The starting design is a nanobody that sits against its target, a DUF6461 domain-containing protein from Streptosporangiaceae, using all three CDRs and part of its framework.

Target: MRSTYIGAVETAGWTVLIQLWAGSIALDRRLMHSLSQGSELVVVHRNLHATDYFIYVVDGEQITWFDQLCPQARSGSDPDRLVEDMREVGLDPDHDWSEPGIDATFPRSFALAKRITGLPFSRAMLDSRFLAAVIKVK

Starting nanobody: QVQLQESGGGLVQAGGSLRLSCAASAADFSRYRMGWYRQAPGKERAAAAAASPGGGTAAADSVKGRFTISRDNAKNTVYLQMNSLKPEDTAVYYCAAVYTDSFGNPYWGQGTQVTVSS

Here is the predicted structure of the unmutated complex.
């Protein structure tokens, strides 16, 4: 039987939350609103339930979000906010599908999160299935 | 609400082929990212192939060149063509649908068994 873990680490002006497994925090709009109030929140969601969302929230407002496998299909109040950073990490914002496909989307999503937060992410985190939420310290 | 039903699984010899189908009951099927996932005995469910709303496709490295996903939005159906099958491909294959315009849990089918004998 597997356990669900939530870890929190404060570093470089951010709090990093890691939730393994079917982390529902990223699907909870009220929680994301609360966590990002007066601050910023970056969510990289990958779990066993097929959802691979990238979400950027500022002061309760979902600035941009997308399915990591379909980065052209963006939503939010400013859906194109991260387009240049997405190009730099290989999450092609202009096409229906990004190369090189399924296995690369998760590392590239963490590379995008790094460009926003400045935080390095470990190889172990990139190789795991988990939810990571990164919150700017108020 | 989306319901998904897989079909086309069965027993096949190594080197053989199968074609899986997934019929969806969805009003806006074209707005979903469709995927085929598989779960082998004792392993976690893993993505095998995905098809974007616009028809772009990708596969996992383990099946690249052997499995091809396709979709027919007019029939609300997604397919998985599986060629050059290996015993390691033995698994329950699940169809999944993820809406791309809003957050939500994915919809899953009940699964279809694929067994590849050596």
């Amino acid at each position: 039987m597997r356990s669900t873990y939530i870890g929190a680490v404060e570093t470089a002006g951010w709090t990093v939350l890691i939730q393994l497994w079917a982390g529902s925090i990223a699907l909870d709009r009220r929680l994301m609103h609360s966590l990002s109030q007066g601050s910023e929140l970056v969510v990289v969601h990958r779990n066993l339930h097929a959802t691979d969302y990238f979400i950027y929230v500022v002061d309760g407002e979902q600035i941009t979000w997308f399915d990591q496998l379909c980065p052209q299909a963006r939503s939010g109040s400013d859906p194109d906010r991260l387009v240049e950073d997405m190009r730099e990490v290989g999450l092609d914002p202009d096409h229906d599908w990004s190369e090189p496909g399924i296995d690369a989307t998760f590392p590239r999503s963490f590379a995008l999160a790094k460009r926003i937060t400045g935080l390095p992410f470990s190889r172990a985190m990139l190789d795991s299935r988990f939810l990571a939420a990164v919150i700017k310290v108020k | 609400q989306v319901q998904l039903q897989e079909s086309g699984g069965g027993l096949v010899q190594a080197g053989g082929s199968l074609r899986l189908s997934c019929a969806a009951s969805a009003a806006d099927f074209s707005r979903y990212r469709m995927g085929w996932y598989r779960q082998a005995p004792g392993k976690e469910r893993a993505a095998a192939a995905a098809a974007s709303p616009g028809g772009g496709t990708a596969a996992a490295d383990s099946v690249k060149g052997r499995f091809t996903i396709s979709r027919d939005n007019a029939k609300n159906t997604v397919y998985l063509q599986m060629n050059s099958l290996k015993p390691e491909d033995t698994a329950v294959y699940y169809c999944a649908a993820v809406y791309t315009d809003s957050f939500g849990n994915p919809y899953w089918g009940q699964g279809t068994q694929v067994t590849v004998s050596s």

Residues are numbered sequentially along each chain, not by an antibody scheme. Every structure and effect described here comes from a computed model of the interface, not from measurement.

The binder's Arg33, in CDR1, forms salt bridges with the target's Asp52 and Asp67. CDR2 lies along the target loop carrying Asp96 and Trp97, while CDR3 reaches the strand residues Tyr53 and Trp65. From the framework, Tyr37 and Trp108 rest against the target's Ala50.

The first step changes the binder's CDR2: Ser52 to Leu, Thr57 to Phe and Ala58 to Met. Ser52 hydrogen-bonds to the target's Asp96, Thr57 grazes its Trp97, and Ala58 rests on its Trp97 and Gly101. With these mutations, the binder is predicted to hold the target about as firmly, so the start remains the working design. Leu52 meets the target's Trp97, Met58 extends to its Leu69 and Ile102, and Phe57 stays peripheral. The added nonpolar contact may be offset by the loss of hydrogen bonds to Asp96.

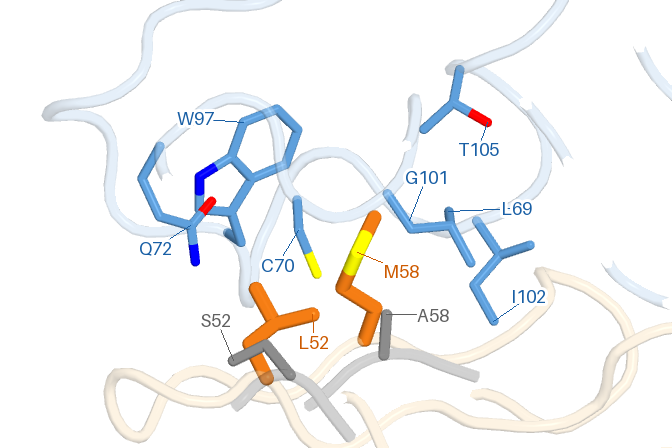
Ala58 to Met and Ser52 to Leu near the target's Leu69, Trp97 and Ile102, with old side chains gray, new ones orange and target residues blue. These views use one predicted model apiece and draw its polar contacts as dashes; only those that persist from model to model count as bonds in the text.

Next come Ser102 to Val and Phe103 to Gln in CDR3. Ser102 brushes the target's Tyr53 and Trp65, and Phe103 lies among its Arg29, Met32, Tyr53, Ile55, Gln62 and Trp65. The binder is now expected to bind more readily, and both mutations enter the working design. Gln103 keeps contact with the target's aromatic pair and adds a hydrogen bond to its Gln62, while Val102 touches only lightly. An amide may suit this partly polar patch, though the mutations cannot be credited separately.

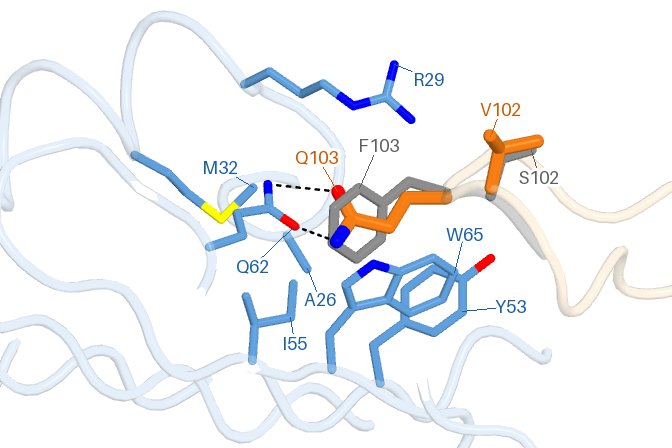
Phe103 to Gln and Ser102 to Val beside the target's Tyr53, Gln62 and Trp65.

The third step tries Pro53 to Glu and Gly56 to Glu in CDR2. Pro53 skims the target's Cys70, and the Gly56 backbone hydrogen-bonds to its Asp96. Predicted binding deteriorates, and the pair is dropped. Glu53 hardly reaches the target's Ala73, and Glu56 lies against its His95 and Trp97 without the backbone bond. Extra negative charge near Asp96 is a plausible cost.

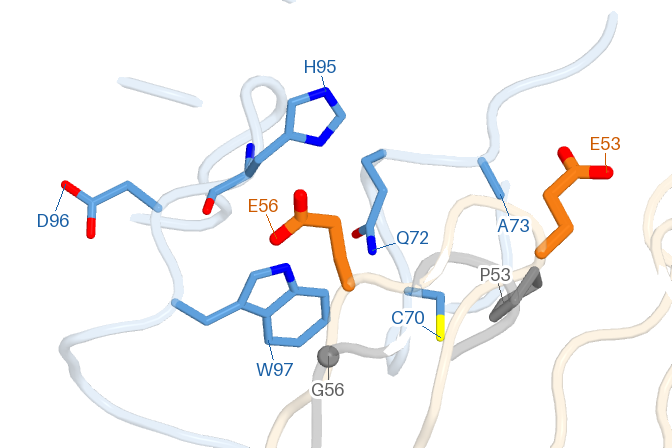
Gly56 to Glu and Pro53 to Glu with the target's Cys70, His95, Asp96 and Trp97.

The binder then takes Gly55 to Asn, Gly56 to Ser and Gly104 to Thr. Gly55 is at the edge of the target's Asp96, while the backbones of Gly56 and Gly104 bond to its Asp96 and Tyr53, respectively. The modelled result is comparable to the working design, which stays. Asn55 finds no steady partner, Ser56 shifts its backbone bond to the target's Trp97, and Thr104 keeps the bond to Tyr53. These modest polar side chains seem to be accommodated without adding much.

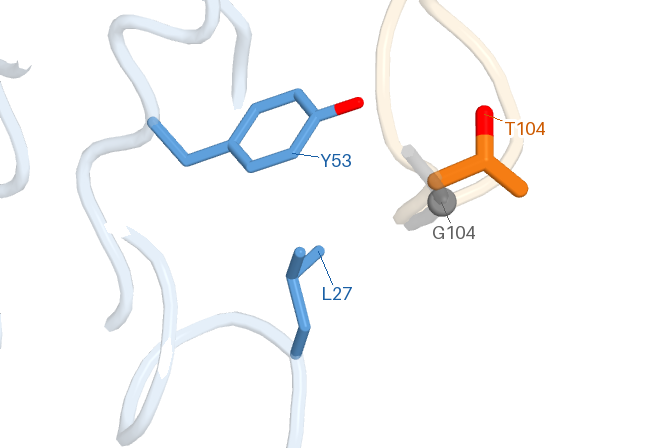
Gly104 to Thr beside the target's Leu27 and Tyr53.

Ser52 to Tyr and Gly104 to Val alter binder residues that hydrogen-bond to the target's Asp96 and Tyr53, respectively. Together they make predicted binding far worse and are set aside. The model cannot place the binder with confidence, so there are no new contacts to read. Tyrosine may be too large at 52, or valine may disturb CDR3, although the similarly shaped threonine was tolerated.

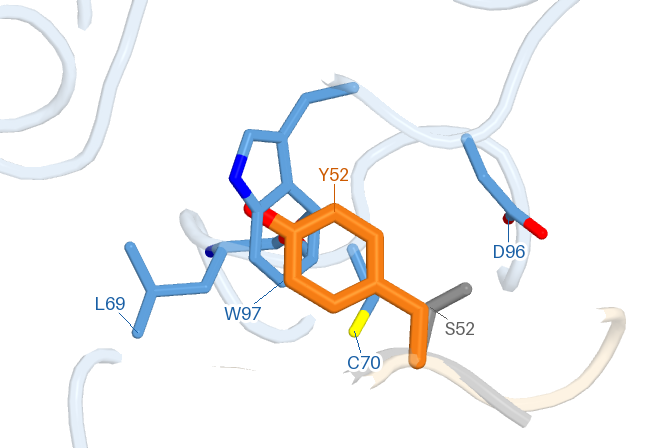
Ser52 to Tyr, laid onto the earlier design's pose, near the target's Leu69, Cys70, Asp96 and Trp97.

Step six brings Tyr99 to Asp and Asp101 to Val in CDR3. Tyr99 only grazes the target's Tyr53, and Asp101 its Trp65 and Ser75. With these, the binder holds the target more firmly in the model, and both are carried forward. The Asp99 backbone bonds to the target's Tyr53, Val101 remains marginal, and the neighboring Thr100 engages the target's Ala73 and Ser75. Some contacts elsewhere lapse, including Arg33's bond to the target's Ala50 backbone. The gain may come from how the loop settles.

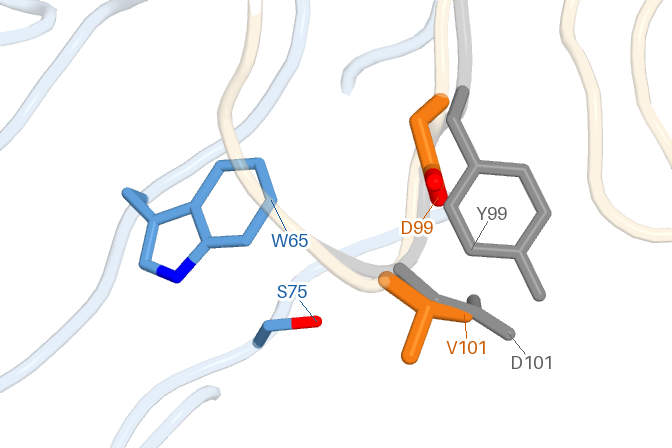
Tyr99 to Asp and Asp101 to Val with the target's Trp65 and Ser75.

Now the binder receives Pro53 to Val, Ala58 to Pro and Gly104 to Glu. In the working design, these positions contact the target's Cys70, Trp97 and Tyr53, respectively. The binder is predicted to bind more readily, and all three are kept. Val53 and Glu104 preserve the old contacts, while Pro58 spreads across the target's Trp97, Ser98, Gly101 and Ile102. Arg33 regains its backbone bond, and Ser52 and Gly54 bond to the target's Leu69 and Asp96, though Thr100 loses its recent contacts. Proline may stiffen this stretch in a useful shape, but no variant isolates it.

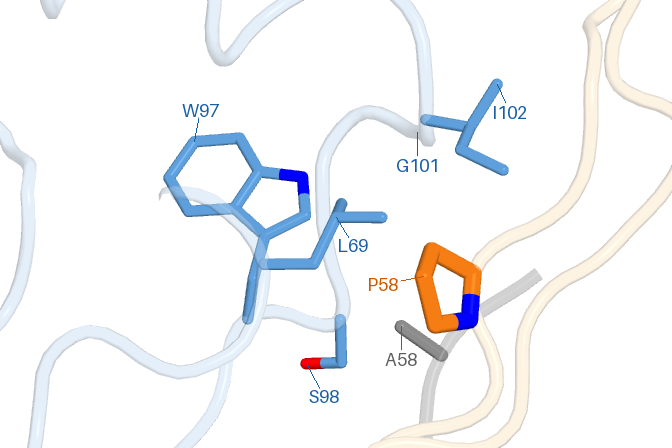
Ala58 to Pro among the target's Leu69, Trp97, Ser98, Gly101 and Ile102.

The following step combines Gly55 to Glu with Gln103 to Phe. The binder's Gly55 borders the target's Asp96, and Gln103 bonds to its Gln62 while lying against Tyr53 and Trp65. Expected binding deteriorates sharply, and neither is kept. No reliable pose emerges. Phenylalanine cannot make the Gln62 bond, but it was accommodated in the starting design, so repulsion between Glu55 and the target's Asp96 is also a suspect.

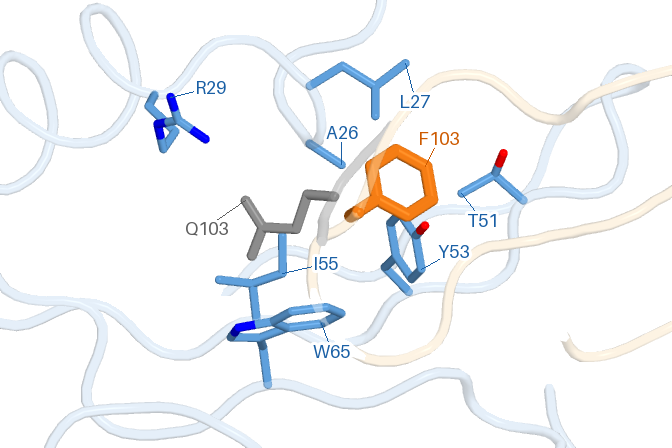
Gln103 to Phe, laid onto the earlier design's pose, near the target's Arg29, Tyr53, Ile55 and Trp65.

Then come Val53 to Leu, Glu104 to Val and Pro106 to Leu. The binder's Val53 rests on the target's Cys70, the Glu104 backbone bonds to its Tyr53, and Pro106 covers its His49 and Ala50. This is a much weaker predicted binder than the working design, and it is dropped. Its placement is uncertain, so contacts offer no explanation. Valine at 104 has now twice accompanied a large loss, though never alone.

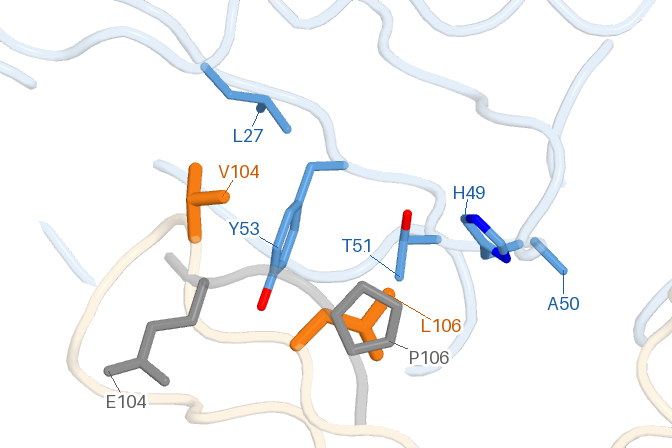
Glu104 to Val and Pro106 to Leu with the target's Leu27, His49, Ala50 and Tyr53.

Step ten pairs Gly55 to Leu with Ala96 to Glu, at the base of CDR3. These binder residues lightly touch the target's Asp96 and Ala50, respectively. The mutations make modelled binding far worse, and the working design stands. Leu55 reaches the target's Trp97 and Glu96 skims its His49 and Ala50, but the pose shifts. Salt bridges break between Arg33 and the target's Asp52, and between Glu44 and its Arg129. The larger side chains may push the binder out of register.

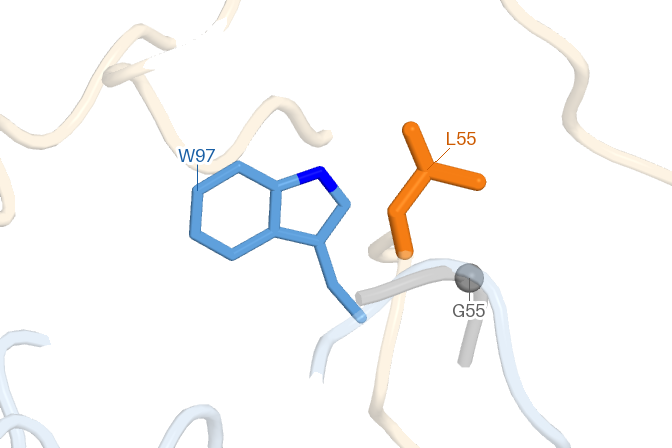
Gly55 to Leu beside the target's Trp97, with the old binder laid onto the new pose.

Gly54 to Arg and Pro106 to Ser follow. The binder's Gly54 backbone bonds to the target's Asp96, and Pro106 sits over its His49 and Ala50. The predicted hold is about as firm, so neither is adopted. Arg54 keeps the backbone bond and adds a hydrogen bond to the target's Gln72, and Ser106 bonds to its His49 and Thr51. These gains may be balanced by the lost proline packing and by Ser52 releasing the target's Leu69.

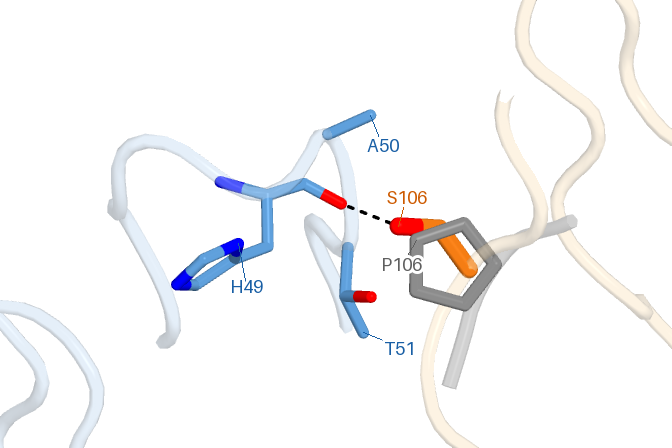
Pro106 to Ser beside the target's His49, Ala50 and Thr51.

Step twelve makes Ser52 to Thr, Gly54 to Asn and Asp99 to Ser. These binder residues hydrogen-bond to the target's Leu69, Asp96 and Tyr53, respectively. The binder is expected to bind much as before, and the working design is unchanged. Thr52 now bonds to the target's Asp96, Asn54 adds its Gln72, and Ser99 retains the backbone bond to Tyr53. That suggests the charge at 99 is dispensable.

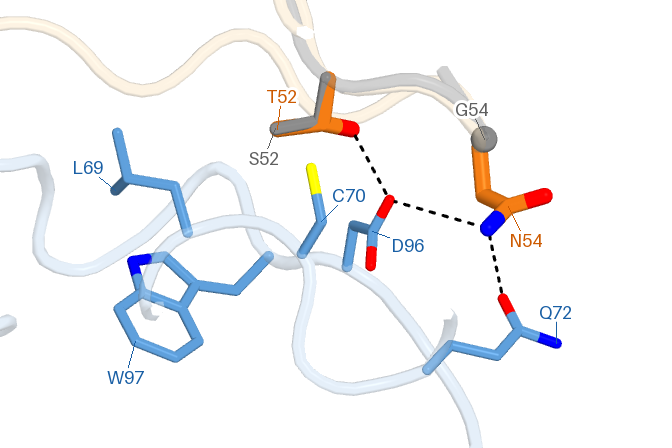
Ser52 to Thr and Gly54 to Asn among the target's Leu69, Cys70, Gln72 and Asp96.

Another step combines Gly56 to Leu, Val102 to Thr and Asn105 to Gly. The binder's Gly56 skims the target's Asp96 to Ser98, the Val102 backbone bonds to its Tyr53, and Asn105 leans on its Leu27. Predicted binding falls steeply, and the set is discarded. Without a dependable pose the cause is unclear, but leucine could crowd the CDR2 turn and glycine could loosen CDR3.

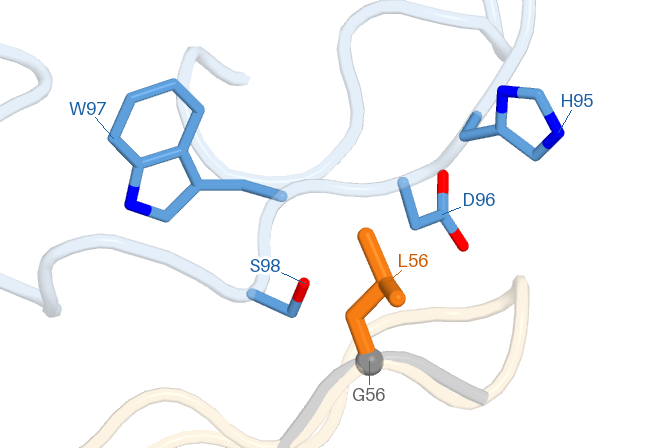
Gly56 to Leu, laid onto the earlier design's pose, near the target's Asp96, Trp97 and Ser98.

The binder next takes Gly56 to Ser, Asn105 to Ser and Pro106 to His. Gly56 borders the target's Asp96 loop, Asn105 meets its Leu27, and Pro106 covers its His49 and Ala50. The variant is weaker in the model and is not kept. Ser56 contacts the target's Asp96 and Ser98, and His106 its His49 and Thr51. Ser105 leaves Leu27, and the backbones of Val102 and Glu104 release the target's Tyr53. Since Ser56 was tolerated earlier, the CDR3 changes are the likelier cause.

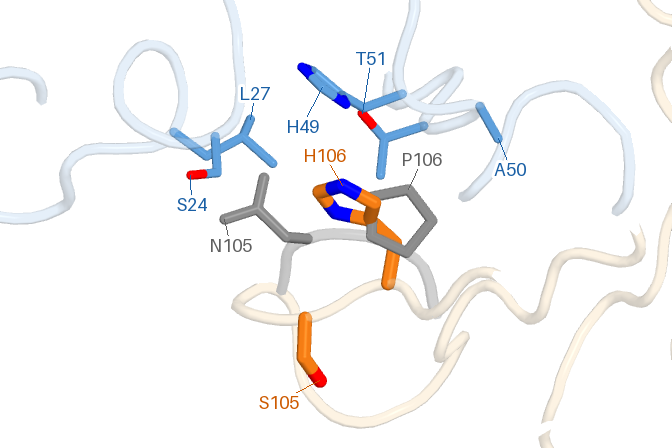
Pro106 to His and Asn105 to Ser with the target's Leu27, His49, Ala50 and Thr51.

Step fifteen tries Thr57 to Arg and Pro106 to Leu. The binder's Thr57 grazes the target's Trp97, and Pro106 rests on its His49 and Ala50. These make computed binding far worse and are left behind. The pose shifts, with Arg57 only brushing the target's Leu69 and Leu106 only brushing His49 and Ala50. Arg33 loses its salt bridge to the target's Asp52. Serine was tolerated at 106, so bulk there may matter more than losing the ring, though Arg57 could share the blame.

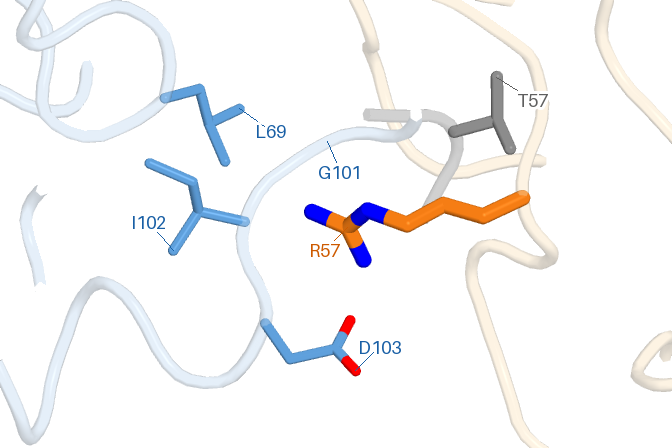
Thr57 to Arg near the target's Leu69, Gly101, Ile102 and Asp103, with the old binder laid onto the new pose.

The best design overall is the one from step seven, with a confidently modelled interface and far better predicted binding than the start. It carries Pro53 to Val, Ala58 to Pro, Tyr99 to Asp, Asp101 to Val, Ser102 to Val, Phe103 to Gln and Gly104 to Glu.

Final nanobody: QVQLQESGGGLVQAGGSLRLSCAASAADFSRYRMGWYRQAPGKERAAAAAASVGGGTPAADSVKGRFTISRDNAKNTVYLQMNSLKPEDTAVYYCAAVDTVVQENPYWGQGTQVTVSS

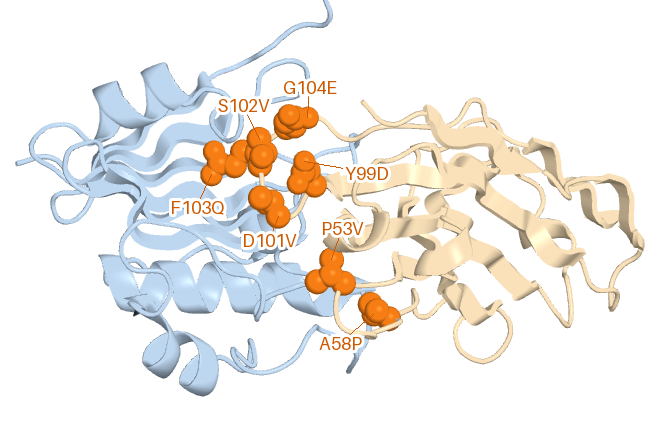
The final complex, with the target pale blue, the binder pale orange and side chains that differ from the start as orange spheres.

Against this target, the predictions favor a binder that keeps Arg33 paired with the target's Asp52 and Asp67. They favor a CDR3 whose backbone at 99, 102 and 104 bonds to the target's Tyr53, with Gln103 reaching its Gln62 and Asn105 against its Leu27. Position 106 suits a compact residue, proline or serine, beside the target's His49 and Ala50. In CDR2, serine or threonine fits at 52, valine at 53 meets the target's Cys70, and proline at 58 covers its Trp97 and Ile102, while 54 accepts longer polar side chains.

The predictions disfavor glutamate or leucine at binder positions 55 and 56, valine at 104, and leucine or histidine at 106. All were tested alongside other mutations, so these are recurring associations, not isolated effects.